Biochemist: The target is a PTS EIIB type-3 domain-containing protein from Bacillota, possibly just one domain of it: MNIYLFCSGGFSTSLLAQNMKNEFNKQGYDDIEVEAYDYGSLDDVVEDADLILLAPQIAWVKNDVNEEYPEKKVMVMEMTDFGSMNGERMVNKIKESLGI

The starting binder is a nanobody: QVQLQESGGGLVQPGGSLRLSCAASGSISSINFWGWYRQTPGNQRELVATITFDGRTLYADSLKGRFTISRENAENTVYLQMNSLKPEDTAIYYCKYVQFPGRRYSEEYWGQGTQVTVSS

Here is the predicted structure of the unmutated complex.
């Protein structure tokens, strides 16, 4: 399962992606990949994504992404989870949304 | 191209206030957001606050209630009002400007940094 995190503006999304991947592994999910990409790369990588996870700073693009890729699950991160780099809260919200 | 001009840093006593500003000039897009970040020696830049073109504000949890981000769209300027300053707020503060001039295309710009020093 591929969870692709999209941001723009130089925030360290690779740290949050690493924290989330570590938390999934800790909870017994060994087959979940969490990778960070620039929003400008979305069209290039989206085919392999099972979940599109948007940073709160680009939340305004959610509807556009949903319309272009109606088969993809799209979520916007809460700023408190994004700003704190809290992998556990993000992982738990994703699990609830995906029913896993 | 976009150029950023930061101002407002300096030396202040604990409990004091400072207002940082950052102005963007050049080819400005209407879809954008600003961020303020800070950095202490030996550490990565940390997020302080962001504000989107439509006025949504987000703050780091540790700074909630003391700092206020605002923007003036007519002048393409972002502000950070810092109140009740503490010695641990001593850092280099950077503005970041991000704009979206086309579909799936973003441009990111950083200011040069301004020193804020809160003497104990």
């Amino acid at each position: 399962m591929n969870i692709y995190l999209f941001c723009s503006g130089g925030f360290s999304t690779s740290l949050l992606a690493q924290n989330m991947k570590n938390e999934f592994n800790k909870q017994g999910y060994d087959d979940i990949e969490v990778e960070a990409y620039d929003y400008g790369s979305l069209d290039d990588v989206v085919e392999d994504a099972d979940l599109i996870l948007l940073a709160p700073q680009i939340a305004w693009v959610k509807n556009d992404v949903n319309e272009e890729y109606p088969e993809k699950k799209v979520m916007v991160m809460e700023m408190t989870d994004f700003g704190s780099m809290n992998g556990e809260r993000m992982v738990n919200k994703i699990k609830e949304s995906l029913g896993i | 191209q976009v150029q950023l001009q930061e101002s407002g840093g300096g030396l202040v006593q604990p409990g004091g206030s400072l207002r940082l500003s950052c102005a963007a000039s050049g080819s400005i897009s209407s879809i954008n957001f600003w961020g303020w970040y800070r950095q202490t020696p030996g550490n990565q830049r940390e997020l302080v606050a962001t504000i989107t073109f439509d006025g949504r504000t987000l703050y780091a949890d540790s700074l909630k209630g003391r700092f206020t981000i605002s923007r003036e769209n007519a002048e393409n300027t972002v502000y950070l009002q810092m109140n009740s300053l503490k010695p641990e707020d001593t850092a280099i503060y950077y503005c970041k400007y991000v704009q979206f001039p086309g579909r799936r295309y973003s441009e990111e710009y950083w200011g040069q940094g301004t020193q804020v020093t809160v003497s104990s």

Where do they meet?

Structural biologist: The site takes in the target's Ser8 and Gly9 loop, its loop from Pro56 to Ile58, and helical residues including Phe11, Tyr39, Trp60 and Met79, along with the acidic Asp43 and Glu68. Numbering is sequential along each chain, with no antibody scheme. All structures and binding effects here are computed, and none is measured. Each variant is compared with the parent, the best design so far, which stays until a variant improves on it.

Biochemist: What happens with the binder's Leu58 to Ile in CDR2, plus Arg104 to Tyr in CDR3?

Structural biologist: Computed binding goes down. In the parent, Leu58 rests against target Met79, while Arg104 hydrogen-bonds to target Tyr39 and forms salt bridges with Asp43, Asp64 and Glu68. The variant cannot be placed reliably, so its contacts are unknown and neither mutation can be singled out.

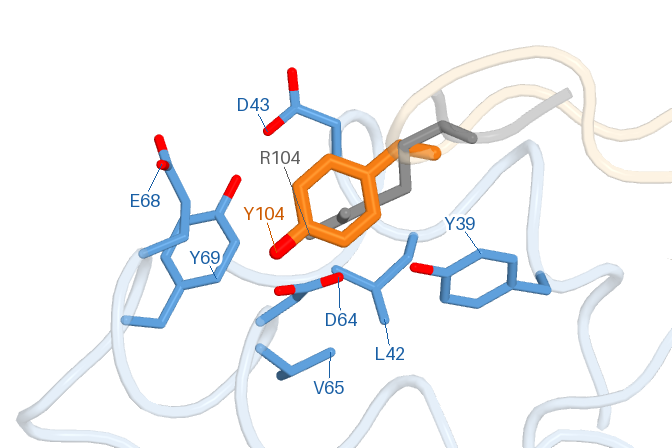
Arg104 to Tyr near target Tyr39, Asp43 and Glu68, with the old side chain gray, the new one orange and target residues blue. In every panel, a dashed line is a polar contact in that particular model; some don't hold up in repeat predictions, and the text doesn't count them.

Biochemist: And Phe100 to Met with Arg103 to Leu, both in CDR3?

Structural biologist: The pair is predicted to be deleterious. Phe100 lies against target Ser8, Tyr39, Ile58 and Trp60, and Arg103 pairs with target Glu68. No dependable pose emerges, but losing the ring, the charge or both could be responsible.

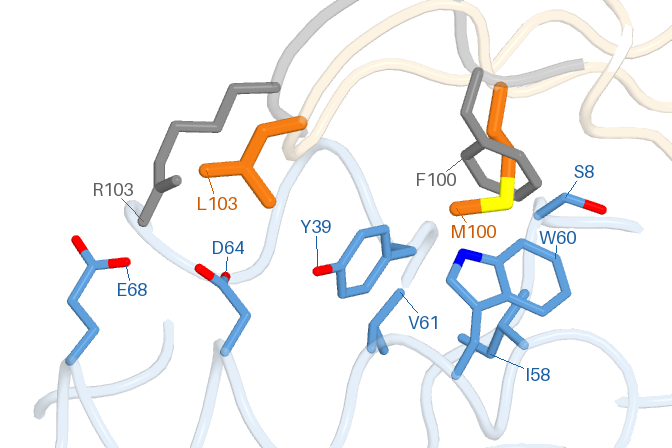
Phe100 to Met and Arg103 to Leu, with target Tyr39, Trp60 and Glu68.

Biochemist: What about Arg104 to Ser alone?

Structural biologist: It is expected to reduce affinity. The binding mode is uncertain, though serine is presumably too short to replace arginine's reach across target Tyr39, Leu42 and the nearby acids.

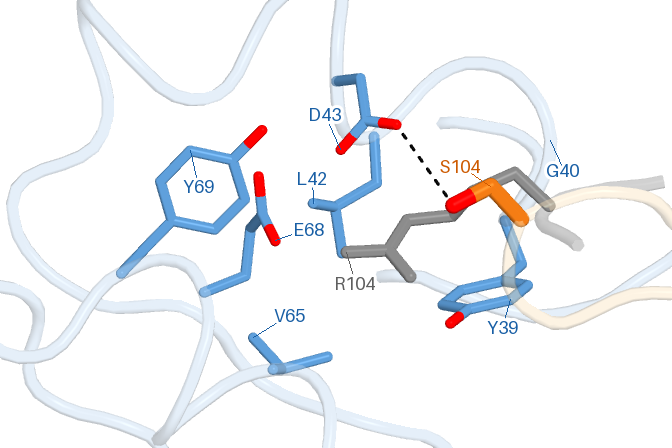
Arg104 to Ser beside target Tyr39, Leu42, Asp43 and Glu68.

Biochemist: Suppose Ile31 in CDR1 goes to Ser, and Leu58 to His.

Structural biologist: Computed binding drops, with no trustworthy pose. Ile31 touches target Trp60 and Leu58 touches target Met79, so both mutations put polar groups at hydrophobic contacts. Either might be costly.

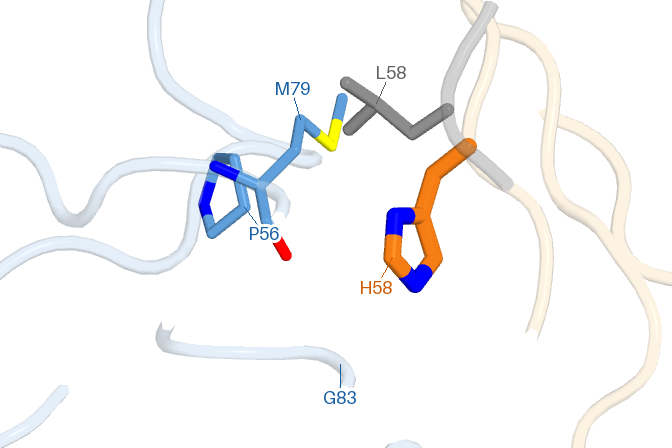
Leu58 to His near target Pro56, Met79 and Gly83.

Biochemist: How does Leu58 to Glu fare by itself?

Structural biologist: That is predicted to be deleterious. The new contacts are unresolved, but a carboxylate beside target Met79 would probably give up water without gaining a charged partner.

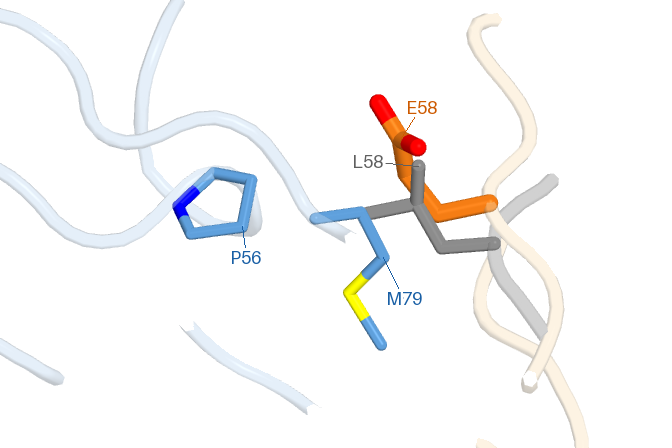
Leu58 to Glu with target Pro56 and Met79.

Biochemist: And Leu58 to Glu together with Arg104 to Tyr?

Structural biologist: Computed binding falls steeply, and the model settles on no clear arrangement. Glu58 is already unfavorable alone. Removing Arg104's salt bridges may compound that, although this variant does not show what tyrosine does by itself.

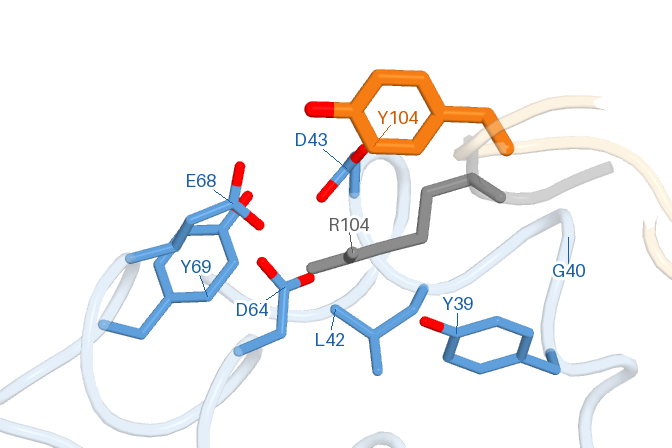
Arg104 to Tyr, overlaid on the parent's pose, near target Tyr39, Asp43 and Glu68.

Biochemist: What of Phe53 to Gly in CDR2, with Arg104 to Phe?

Structural biologist: Together they are expected to reduce affinity. Glycine removes the ring that meets target Trp60, and phenylalanine lacks arginine's polar tip. With the pose in doubt, I cannot apportion the loss.

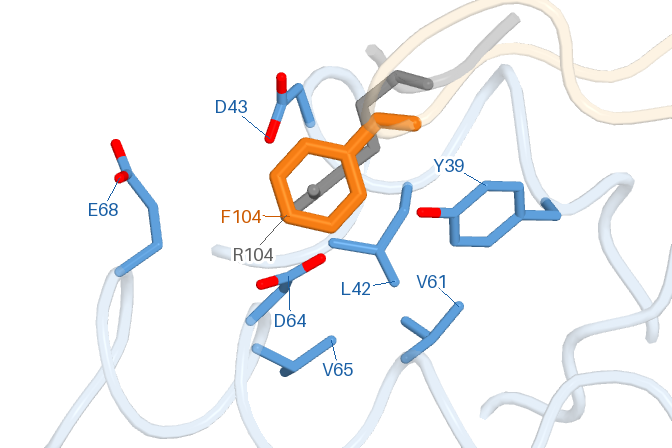
Arg104 to Phe among target Tyr39, Leu42, Asp43 and Glu68.

Biochemist: Take Phe33 to Tyr in CDR1 and Glu108 to Asp in CDR3.

Structural biologist: The combination is predicted to be neutral, so it is not kept. Tyr33 retains the contact with target Gln57 and adds a hydrogen bond to the backbone of target Ser8. The shorter Asp108 still touches target Gly9 but loses the hydrogen bond to Gly10's backbone. Gain and loss may cancel.

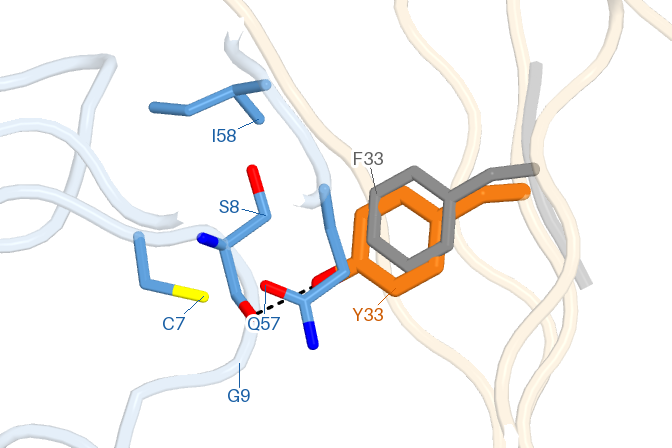
Phe33 to Tyr near target Ser8, Gly9 and Gln57.

Biochemist: How about Ile31 to Lys, with Thr57 to Lys in CDR2?

Structural biologist: Computed binding goes up, and this becomes the parent. Lys31 lies against target Trp60 as isoleucine does, and Lys57 grazes target Met79, where threonine has no steady contact. Binder Leu58 gains target Phe82 and Gly83, while binder Tyr37 and Thr50 lose target Phe11 and Gln57, respectively. Lysine could suit an aromatic face or an acidic target, but neither mutation is isolated.

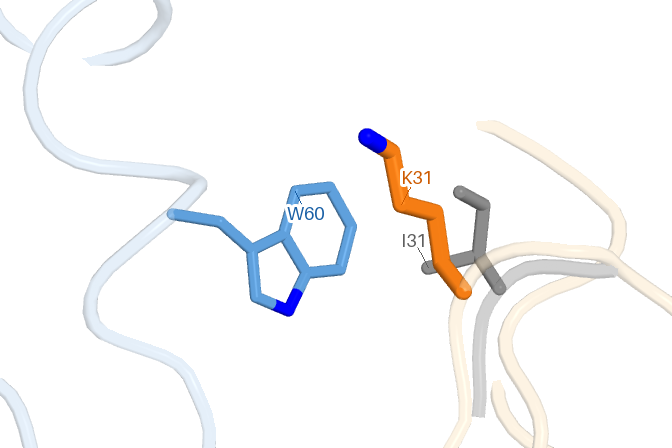
Ile31 to Lys beside target Trp60.

Biochemist: On that parent, what do Phe100 to Met and Arg104 to Lys do?

Structural biologist: They are predicted to be deleterious, and leave the placement uncertain. Methionine lacks the flat ring that meets target Ile58 and Trp60. Lysine keeps the charge, but may not reproduce arginine's bonding to target Tyr39, Asp43 and Glu68.

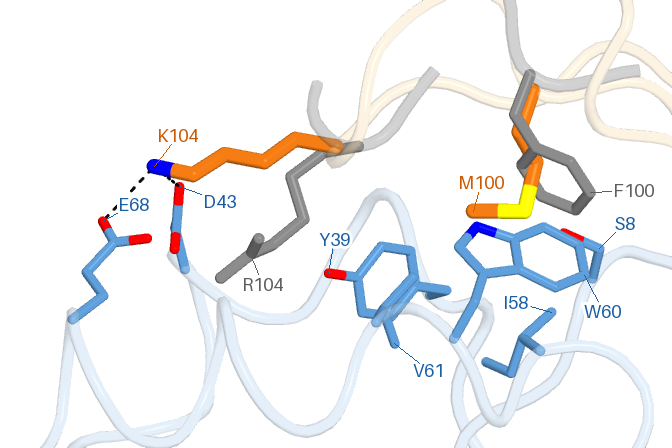
Arg104 to Lys and Phe100 to Met, with target Tyr39, Asp43, Trp60 and Glu68.

Biochemist: And Phe100 to Leu with Ser106 to Arg, also in CDR3?

Structural biologist: These are expected to reduce affinity sharply. Ser106 hydrogen-bonds to target Ser8, where arginine may be too bulky, and leucine removes Phe100's ring. There is no reliable pose to test either idea.

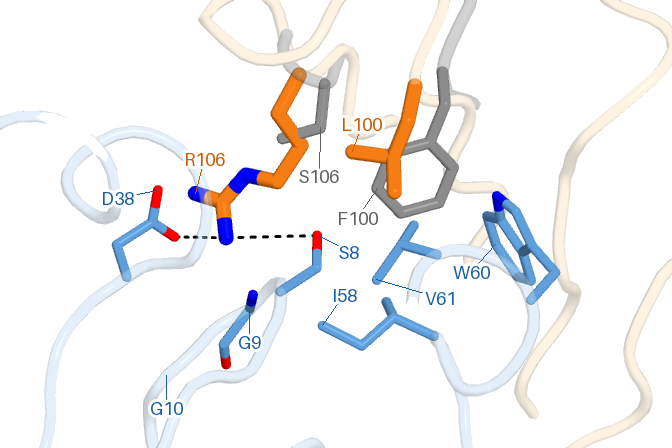
Phe100 to Leu and Ser106 to Arg near target Ser8, Asp38 and Trp60.

Biochemist: What does Lys31 to Trp do?

Structural biologist: Computed binding goes down. Trp31 still meets target Trp60, and binder Phe100 gains target Tyr39, among other additions. However, binder Lys96 and Val98 lose target Gly9, and binder Phe33 loses target Phe11. The larger ring may shift the nanobody away from that stretch.

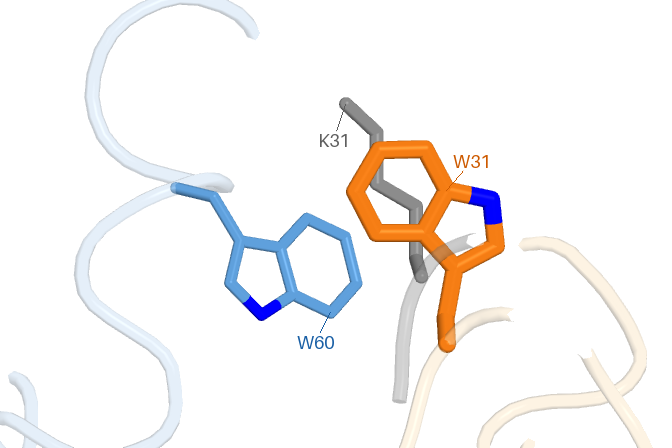
Lys31 to Trp next to target Trp60.

Biochemist: What about Val98 to Leu in CDR3?

Structural biologist: It is predicted to be strongly deleterious. Val98 sits against target Gly9, which has no side chain, so the approach is to the backbone itself. The variant's pose is undetermined, but leucine probably needs more room than there is.

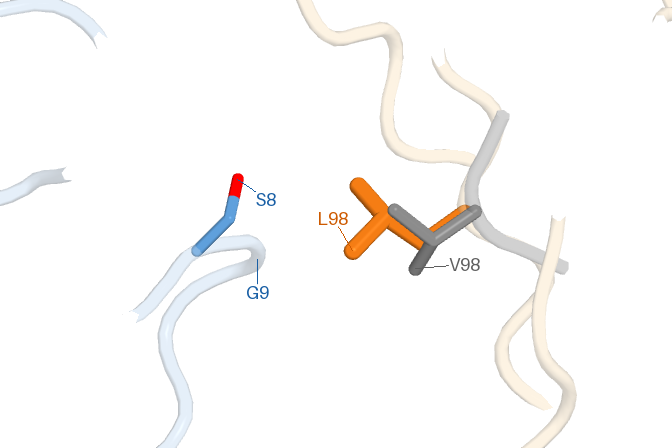
Val98 to Leu by target Ser8 and Gly9.

Biochemist: And Lys31 to Phe plus Arg104 to Leu?

Structural biologist: Expected affinity is reduced, with no convincing arrangement of the complex. Phenylalanine brings another ring toward target Trp60, and leucine cannot hydrogen-bond to target Tyr39 or Glu68. Either could contribute.

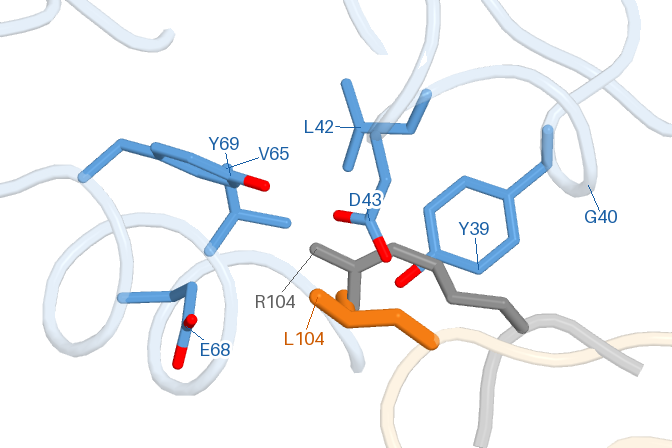
Arg104 to Leu near target Tyr39, Asp43 and Glu68.

Biochemist: How does Leu58 to Val come out?

Structural biologist: It is expected to enhance affinity greatly, and is carried forward. Val58 keeps target Met79 and Phe82 and trades Gly83 for Pro56. Binder Tyr37 and Thr50 regain target Phe11 and Gln57, and binder Arg56 reaches target Ala59. I infer that a shorter hydrophobic side chain lets CDR2 seat better.

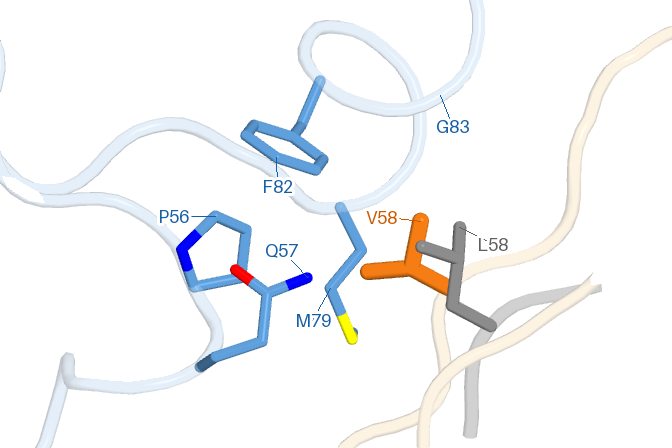
Leu58 to Val among target Pro56, Met79 and Phe82.

Biochemist: What about Arg56 to Ile and Lys57 back to Thr, both in CDR2?

Structural biologist: Computed binding hardly moves, so the parent stands. Ile56 keeps target Met79 but loses Ala59, and Thr57 only brushes Met79, as lysine does. Neither positive charge appears essential in this background.

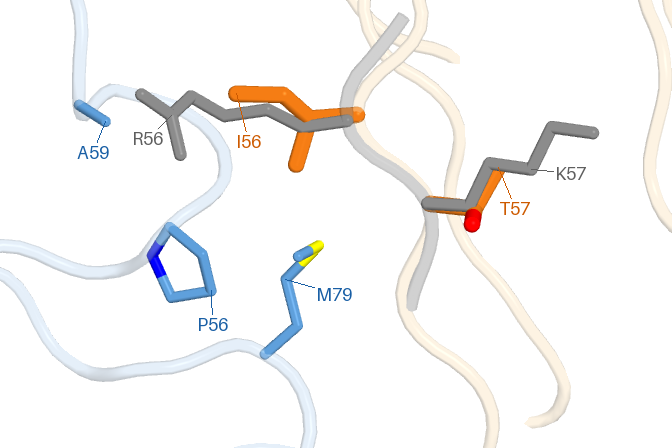
Arg56 to Ile and Lys57 to Thr, with target Pro56, Ala59 and Met79.

Biochemist: And Arg104 to Tyr alone, on this parent?

Structural biologist: It is predicted to be neutral, and arginine stays. The salt bridges to target Asp43 and Glu68 disappear, but Tyr104 hydrogen-bonds to Glu68, bonds through its backbone to target Tyr39, and lies along target Leu42 and Tyr69. Broader contact seems to compensate for the charge. The earlier losses involving tyrosine may therefore reflect the accompanying mutations or the different parent.

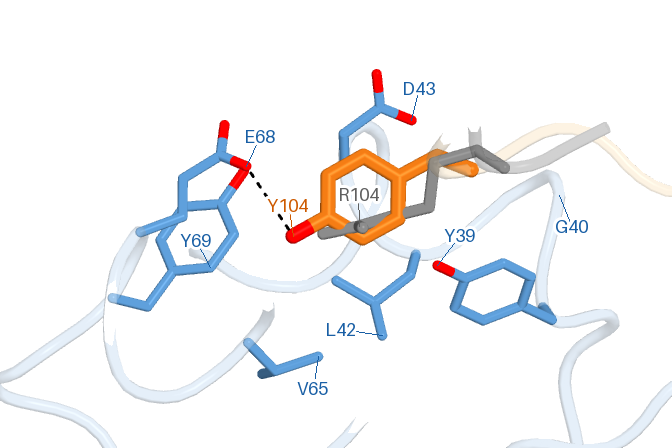
Arg104 to Tyr with target Tyr39, Leu42, Asp43, Glu68 and Tyr69.

Biochemist: What happens with Arg103 to His and Tyr105 to Val in CDR3?

Structural biologist: The pair is predicted to be beneficial, and this is now the parent. His103 hydrogen-bonds to target Glu68, replacing salt bridges to Asp43 and Glu68. Neither residue at 105 contacts the target steadily. Binder Leu47 gains target Phe82 and binder Asp61 makes a backbone hydrogen bond with target Gly83, while binder Lys96 loses its bond to target Gly9. Those same shifts occur in the neutral Tyr104 variant, so the contacts do not really explain the gain.

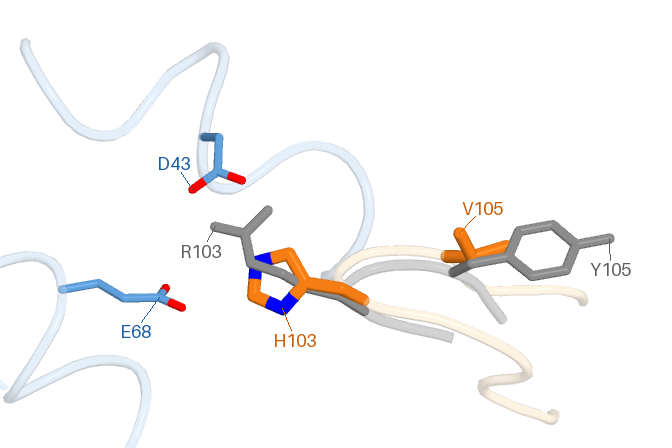
Arg103 to His and Tyr105 to Val, with target Asp43 and Glu68.

Biochemist: And Arg56 to Ser?

Structural biologist: Computed binding is essentially unchanged, and the mutation is not adopted. Arg56 lies against target Ala59 and Met79, whereas serine only skims Met79. Those contacts apparently contribute little.

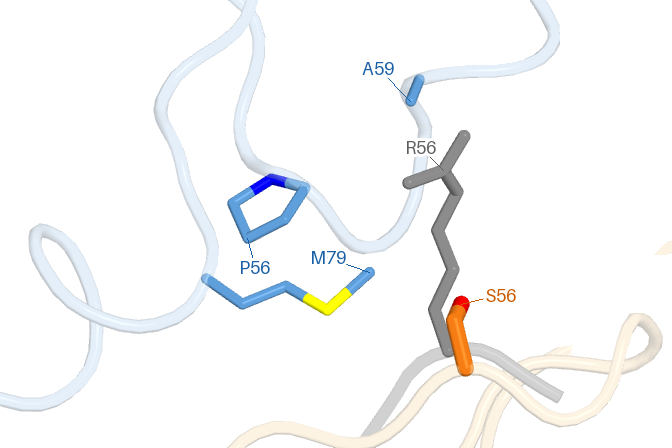
Arg56 to Ser near target Pro56, Ala59 and Met79.

Biochemist: Which design is best overall?

Structural biologist: The one carrying Ile31 to Lys, Thr57 to Lys, Leu58 to Val, Arg103 to His and Tyr105 to Val. Its predicted binding is far better than at the start, though the modelled interface is only moderately confident.

Its sequence is: QVQLQESGGGLVQPGGSLRLSCAASGSISSKNFWGWYRQTPGNQRELVATITFDGRKVYADSLKGRFTISRENAENTVYLQMNSLKPEDTAIYYCKYVQFPGHRVSEEYWGQGTQVTVSS

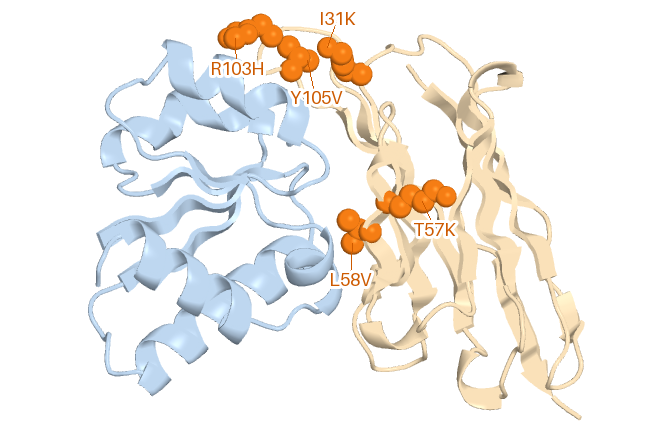
The whole final complex, with the target pale blue, the binder pale orange and side chains that differ from the start as orange spheres.

Biochemist: So what does this target want from a binder?

Structural biologist: The predictions favor compact hydrophobic side chains at binder positions 58 and 98: valine against target Pro56 and Met79, and valine against the target's Ser8 and Gly9 loop. At 104 they favor a large residue that lies along target Tyr39 and bonds to Glu68, either arginine or tyrosine. Beside target Trp60, lysine at 31 is preferred to tryptophan.

Phe53 and Phe100 against target Trp60, His103 bonding to target Glu68, and a small polar Ser106 also look worth keeping, although none is tested in isolation. Position 56 is tolerant. The predictions argue against glutamate at 58, serine at 104 and extra bulk at 98.